# Mutating a nanobody against hydroxymethylglutaryl-CoA reductase

The surface this nanobody covers is a largely hydrophobic patch of helix, loop and strand, with a lysine and a glutamate among its polar groups. It belongs to hydroxymethylglutaryl-CoA reductase from Chloroflexota, and the sequence shown may be a single domain of that protein.

Target sequence: MPTMIPTFLLKKLYVKGSFKNTANGFELALQNTLAPGTLLGFSPLKLDGRDIPLDHILIIVNDAPPRRASEISLASPSPFPLNGKVTLRVEDQPLTPGAHRVTVEVNTKEAGTLKIDAEDSIE

Starting nanobody: EVQLVESGGGLVQPGGSLTLSCAASGFTISDYSFAWYRQAPGKKRELVAFIRVDGSADYMDSVKGRFTISRDNAKNSVYLQMNSLRAEDTAVYYCAAIYALFAMLSWGQGTLVTVSS

All structures and binding outcomes here come from computation, and none has been measured. Residues are numbered sequentially along each chain, without an antibody numbering scheme.

At the start, the binder's framework and its CDR2 loop cover target P6, F8, L9, K12, T33 and L34, while its CDR3 loop reaches target T3, I5, L34, P36, G37, T108 and E110. Each candidate carries one mutation of the template, meaning the best binder so far, and is compared with it.

## Candidate 1: A100->T

Problem: I am thinking about A100->T in the binder's CDR3. Is it worth it?

Solution: Not for binding on this template, as essentially no change is expected. Alanine rests against target E110, and threonine does the same, with no new partner for its added hydroxyl or methyl. The template keeps alanine.

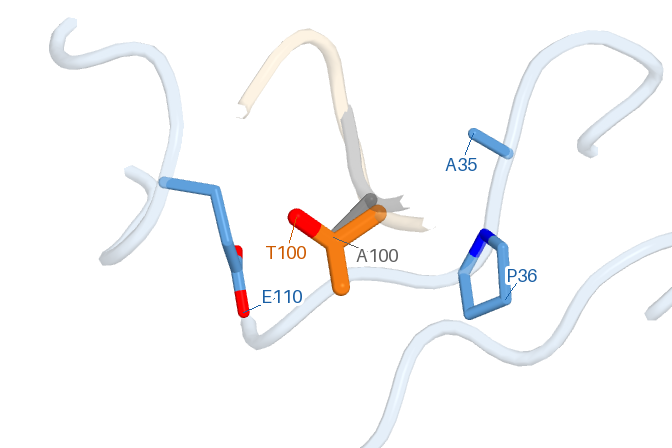
A100->T, with the old side chain in gray, the new one in orange, and target A35, P36 and E110 in blue. Each close-up shows one of several predicted models, with close polar atoms joined by dashes; the description keeps to bonds found in a majority of the models.

## Candidate 2: F102->I

Problem: Does F102->I in CDR3 reduce the binder's affinity for the target?

Solution: Yes, predicted affinity falls sharply. Phenylalanine lies against target T3 and I5, whereas the isoleucine candidate cannot be placed reliably on the target. Both residues are hydrophobic, but isoleucine branches next to the backbone, which may restrict the shape of the loop. The template is unchanged.

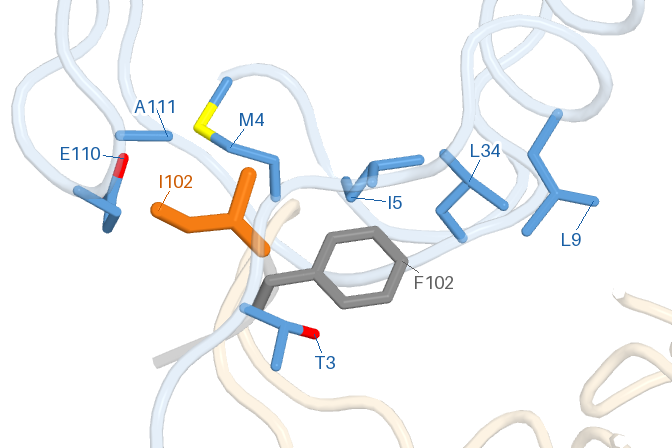
F102->I, shown with target T3, I5, L9 and E110.

## Candidate 3: F102->G

Problem: I only have budget for variants that improve binding. Does F102->G qualify?

Solution: It qualifies, since predicted binding goes up. Glycine gives up the ring's contacts with target T3 and I5 and only grazes P2, E110 and A111. Binder A100 also loses its packing with target E110, as does binder L101 with target T108. These losses do not explain a gain, though a more flexible backbone may let CDR3 settle better. This candidate becomes the template.

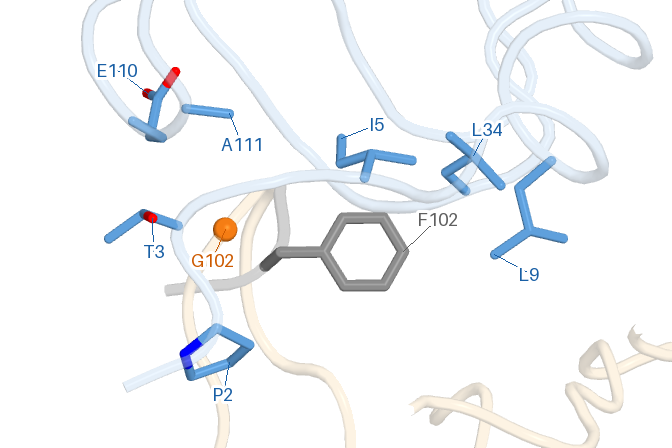
F102->G, shown with target P2, T3, I5, E110 and A111.

## Candidate 4: F50->M

Problem: Would you keep the CDR2 mutation F50->M or drop it?

Solution: Drop it, because modelled binding suffers badly. Phenylalanine sits against target L9 and L34, and with methionine no dependable binding arrangement emerges. A broad, rigid ring probably bridges these leucines better than a slender, flexible chain.

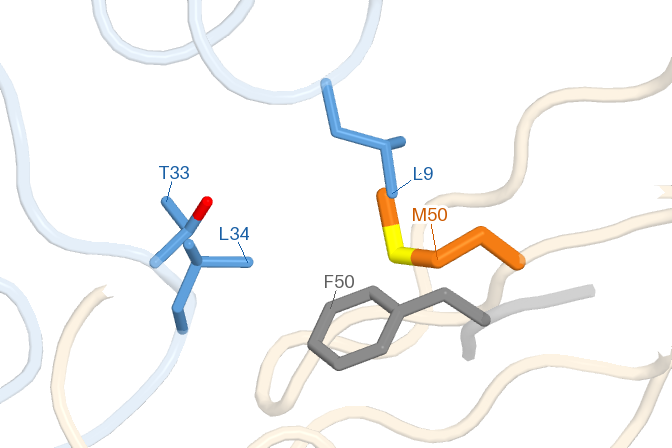
F50->M, shown with target L9, T33 and L34.

## Candidate 5: D58->F

Problem: Is D58->F in CDR2 worth making?

Solution: Probably not, as binding is predicted to fall steeply. Aspartate touches target F8, L9 and K12 and forms a salt bridge with that lysine. Phenylalanine leaves the binder's placement uncertain. Losing the negative charge is a likely cause, although the extra bulk could matter too. Aspartate stays.

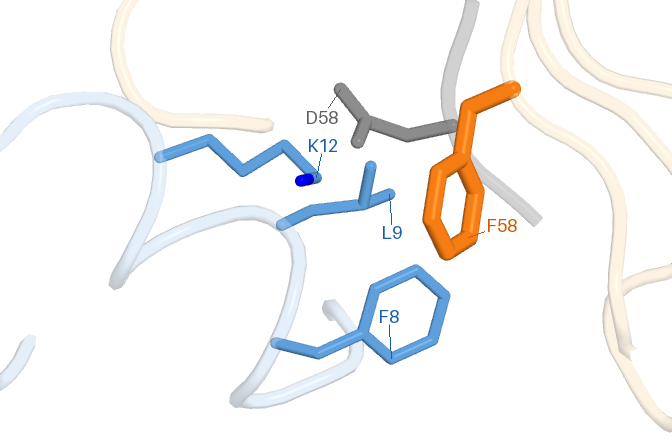
D58->F, shown with target F8, L9 and K12.

## Candidate 6: G102->L

Problem: Does G102->L in CDR3 weaken binding?

Solution: Yes, it lowers predicted binding. Where glycine only skims the target, leucine lies against T3 and I5 and makes a backbone hydrogen bond with T3. Binder A100 regains target E110, while binder L101 gains target T108 and E110 but leaves F80. A side chain here may push the loop into a less favorable position despite the added contacts. The template keeps glycine.

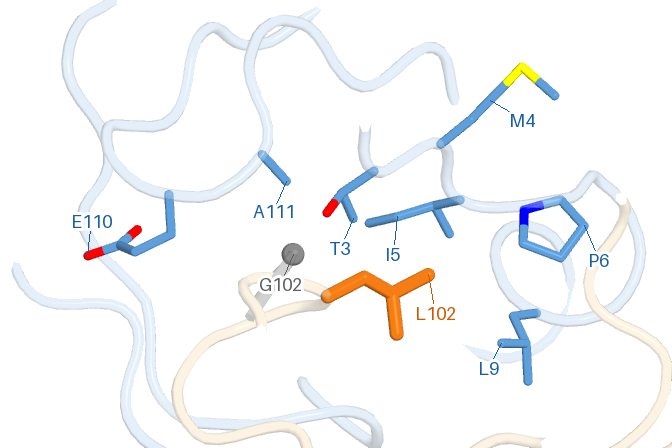
G102->L, shown with target T3, I5, E110 and A111.

## Candidate 7: L101->Q

Problem: My budget covers only improvements in binding. Does L101->Q in CDR3 make the cut?

Solution: It does not, for computed binding goes far down. Leucine nestles among target L34, G37 and F80, with its backbone hydrogen-bonded to that of target P36. Glutamine yields no trustworthy complex, plausibly because its polar amide is poorly suited to this hydrophobic site. Leucine stays.

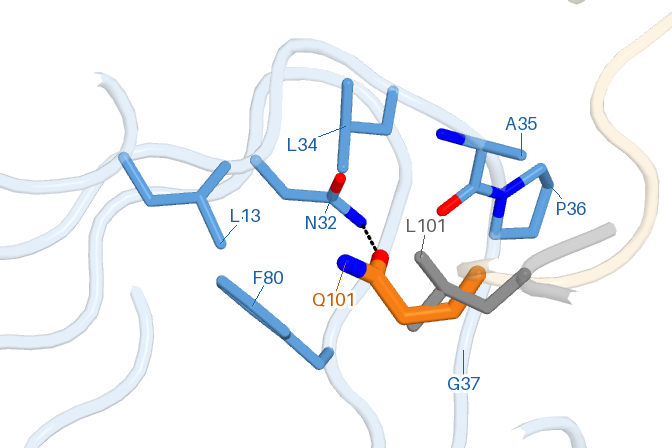
L101->Q, shown with target L34, P36, G37 and F80.

## Candidate 8: L101->R

Problem: Would you keep the L101->R candidate or drop it?

Solution: Drop it, since a large loss of binding is predicted. Leucine's fit against target L34, G37 and F80 gives way to a binder with no well-defined position. Arginine is long and charged, and burying it here is probably costly, even with target E110 in the neighborhood.

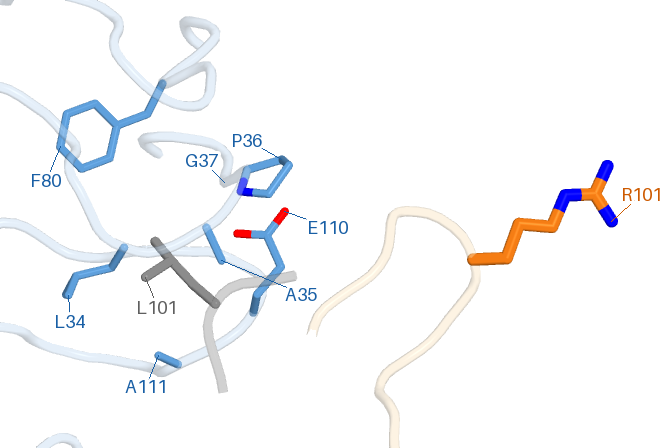
L101->R laid onto the template's pose, with target L34, P36, G37, F80 and E110.

## Candidate 9: F50->V

Problem: I am considering F50->V in CDR2. Is it worthwhile?

Solution: Probably not, as binding is predicted to fall. Valine keeps the contact with target L9 but no longer reaches L34. Binder D58 also loses its packing with target F8 and L9, and binder M60 comes away from target F8. As with methionine, a smaller hydrophobic residue seems unable to stand in for the ring. Phenylalanine stays.

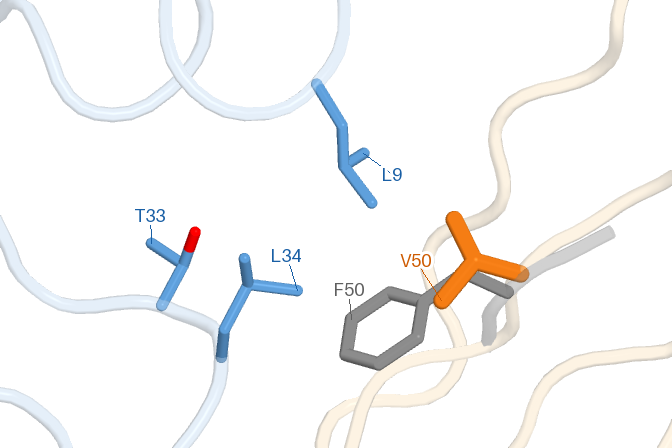
F50->V, shown with target L9, T33 and L34.

## Candidate 10: S33->L

Problem: Does S33->L in CDR1 reduce the binder's affinity?

Solution: Yes, predicted affinity drops a great deal. Serine only brushes target L34, and with leucine the binder finds no convincing placement. A faint contact need not mean spare room, and the larger side chain may crowd the target or the binder's own loops. The template keeps serine.

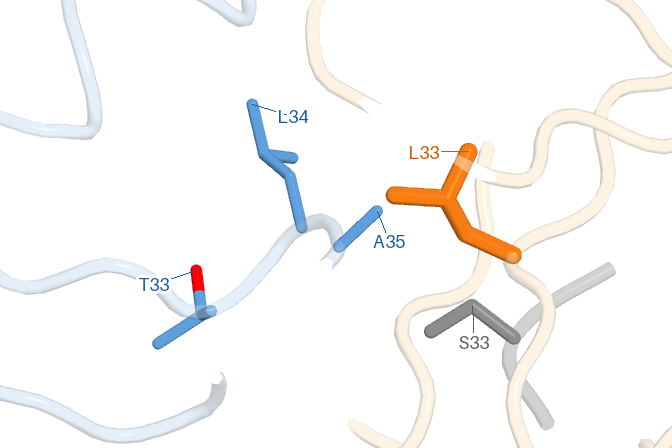
Binder S33->L, shown with target T33, L34 and A35.

## Candidate 11: A100->T

Problem: I can only pay for variants that improve binding. Does A100->T qualify on the current template?

Solution: It qualifies, with a large predicted gain. Alanine and threonine both make only glancing contact with target A35, P36 and E110, so the contacts offer no explanation. The same CDR3 mutation is neutral in candidate 1, where the only difference is F102 in place of G102. Its benefit therefore appears to depend on that neighbor. The new template carries T100 and G102.

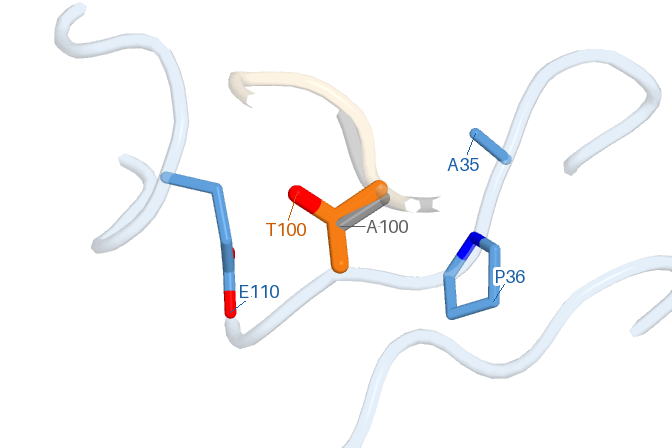
A100->T, shown with target A35, P36 and E110.

## Candidate 12: M104->Q

Problem: Should M104->Q in CDR3 be kept or dropped?

Solution: Either way, predicted binding hardly shifts. Methionine is only in faint contact with target M1, and so is glutamine. The position seems peripheral enough in this template to accept a polar residue of similar size. With no gain, methionine stays.

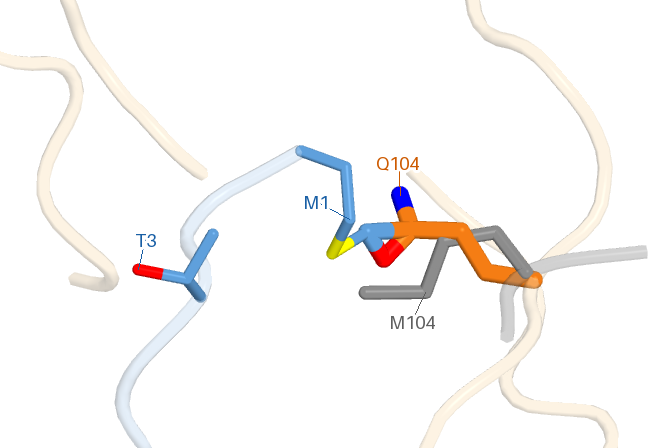
M104->Q, shown with target M1 and T3.

## Candidate 13: L101->F

Problem: Is L101->F in CDR3 worth a try?

Solution: Probably not, as binding is expected to fall sharply. Phenylalanine retains leucine's contacts with target L34, G37 and F80 and the backbone hydrogen bond with P36, while trading A35 for I5. That exchange hardly explains so large a loss. Taken with glutamine and arginine, it suggests that the site selects for leucine's shape as well as its hydrophobicity. The template is unchanged.

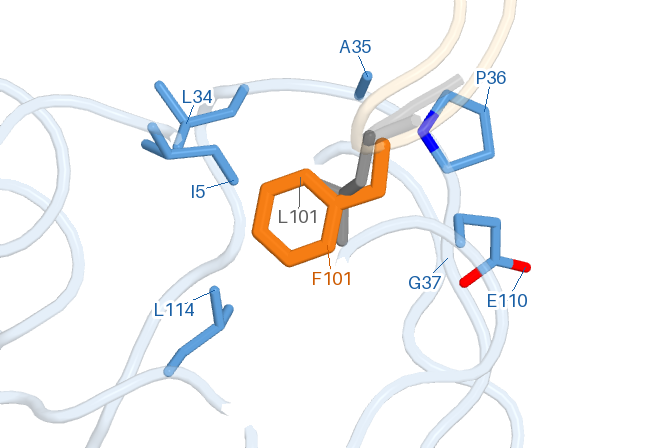
L101->F, shown with target I5, L34, A35, P36 and G37.

## Candidate 14: A103->S

Problem: Does A103->S in CDR3 lower affinity for the target?

Solution: No, it raises predicted affinity. Alanine has no consistent contact with the target, whereas serine's backbone forms a hydrogen bond with the backbone of target M1. The hydroxyl is not part of that bond, so it may help indirectly by favoring a loop shape that meets the target's N-terminus. S103 joins the template.

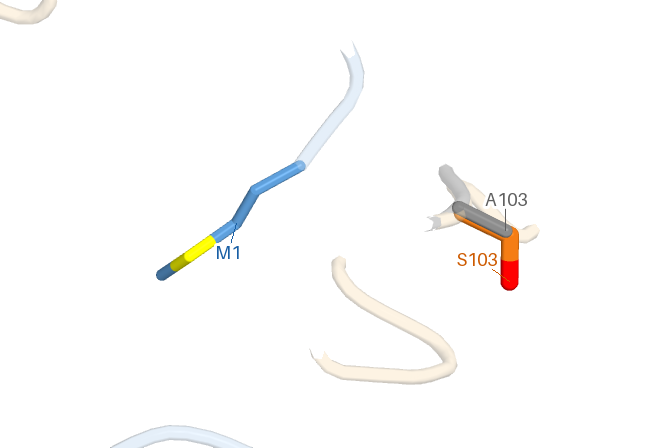
A103->S, shown with target M1.

## Candidate 15: Y59->M

Problem: With funds only for better binders, does Y59->M in CDR2 earn a place?

Solution: It does not, because computed binding goes down. Tyrosine and methionine alike just graze target F8. The differences appear in CDR3, where binder T100 loses a backbone hydrogen bond with target M1 and binder M104 loses its packing with target P2. Tyrosine may help set how the whole binder sits, and it stays.

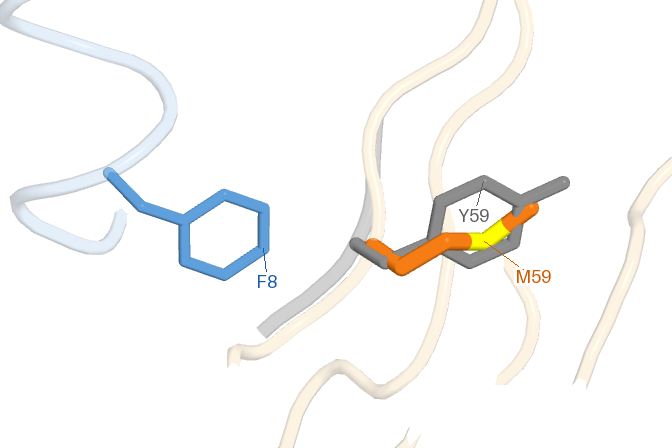
Y59->M, shown with target F8.

## Candidate 16: G102->P

Problem: Would you keep G102->P in CDR3 or drop it?

Solution: Drop it, as predicted binding suffers severely. Glycine lightly touches target M1, E110 and A111, while proline leaves no credible model of the complex. Proline constrains the backbone and removes its amide hydrogen. The result fits the idea that this position needs freedom, with glycine faring best and the restrictive isoleucine and proline faring very poorly.

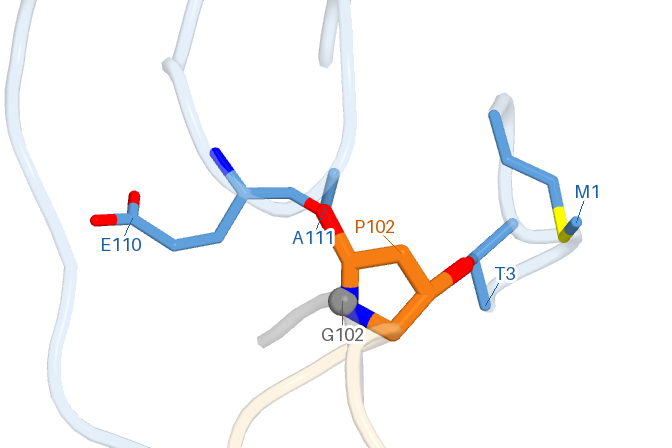
G102->P, shown with target M1, T3, E110 and A111.

## Candidate 17: S103->I

Problem: I am weighing S103->I in CDR3. Is it worth it?

Solution: Probably not, since a steep fall in binding is predicted. Isoleucine loses serine's backbone hydrogen bond with target M1 and merely brushes that residue. Target M1 also loses its packing with binder F50 and I98 and its backbone bond with binder T100. A bulky, branched side chain probably dislodges the target's N-terminus. Serine stays.

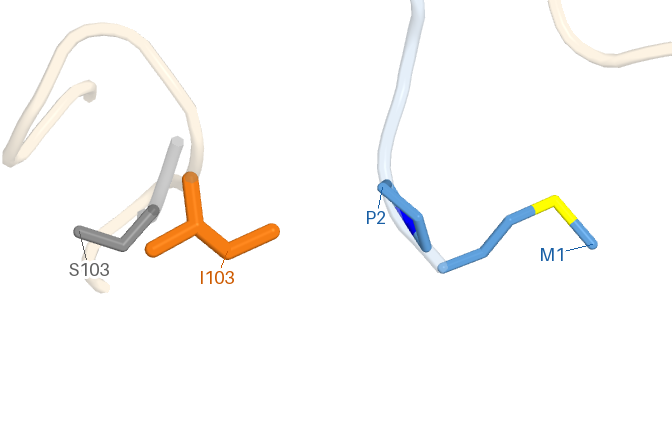
S103->I, shown with target M1 and P2.

## The resulting design: A100->T/F102->G/A103->S

The best design overall is candidate 14, which is predicted to bind far better than the starting nanobody and has a confidently modelled interface.

Final nanobody: EVQLVESGGGLVQPGGSLTLSCAASGFTISDYSFAWYRQAPGKKRELVAFIRVDGSADYMDSVKGRFTISRDNAKNSVYLQMNSLRAEDTAVYYCAAIYTLGSMLSWGQGTLVTVSS

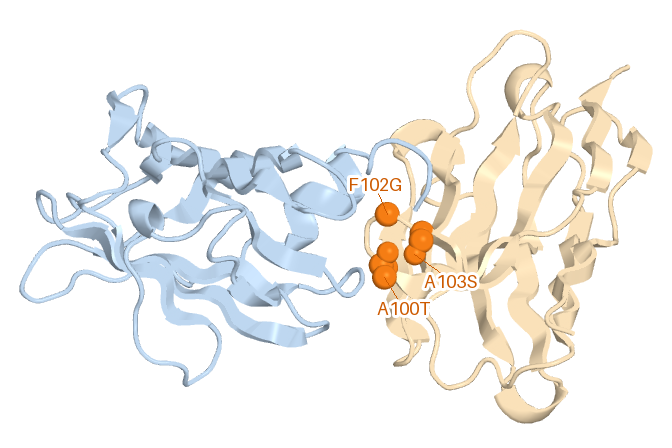
The whole final complex, with the target in pale blue, the binder in pale orange and the side chains changed by A100->T/F102->G/A103->S as orange spheres.

## What does this target want from a binder?

The predictions favor closely fitted hydrophobic residues around target L34: an aromatic ring at binder position 50 that also reaches target L9, and leucine at 101 against target A35, G37 and F80, with a backbone bond to P36. They also favor aspartate at 58, paired with target K12. Binder L47 and M60 cover target F8, and binder R52 bonds to the backbone of target T33, though no candidate tests these positions.

In CDR3, the predictions favor threonine at 100 together with glycine at 102, plus serine at 103. In this combination the backbones of T100 and S103 hold target M1, which also lies against binder F50 and I98. Binder M104 and W107 meet target P2, and binder Y37 meets target T3.

The predictions argue against polar, charged or aromatic replacements for binder L101, smaller residues at 50, phenylalanine at 58 and methionine at 59. They also disfavor bulky hydrophobic side chains at 33 and 103, and bulk or rigidity at 102, even where that adds contacts.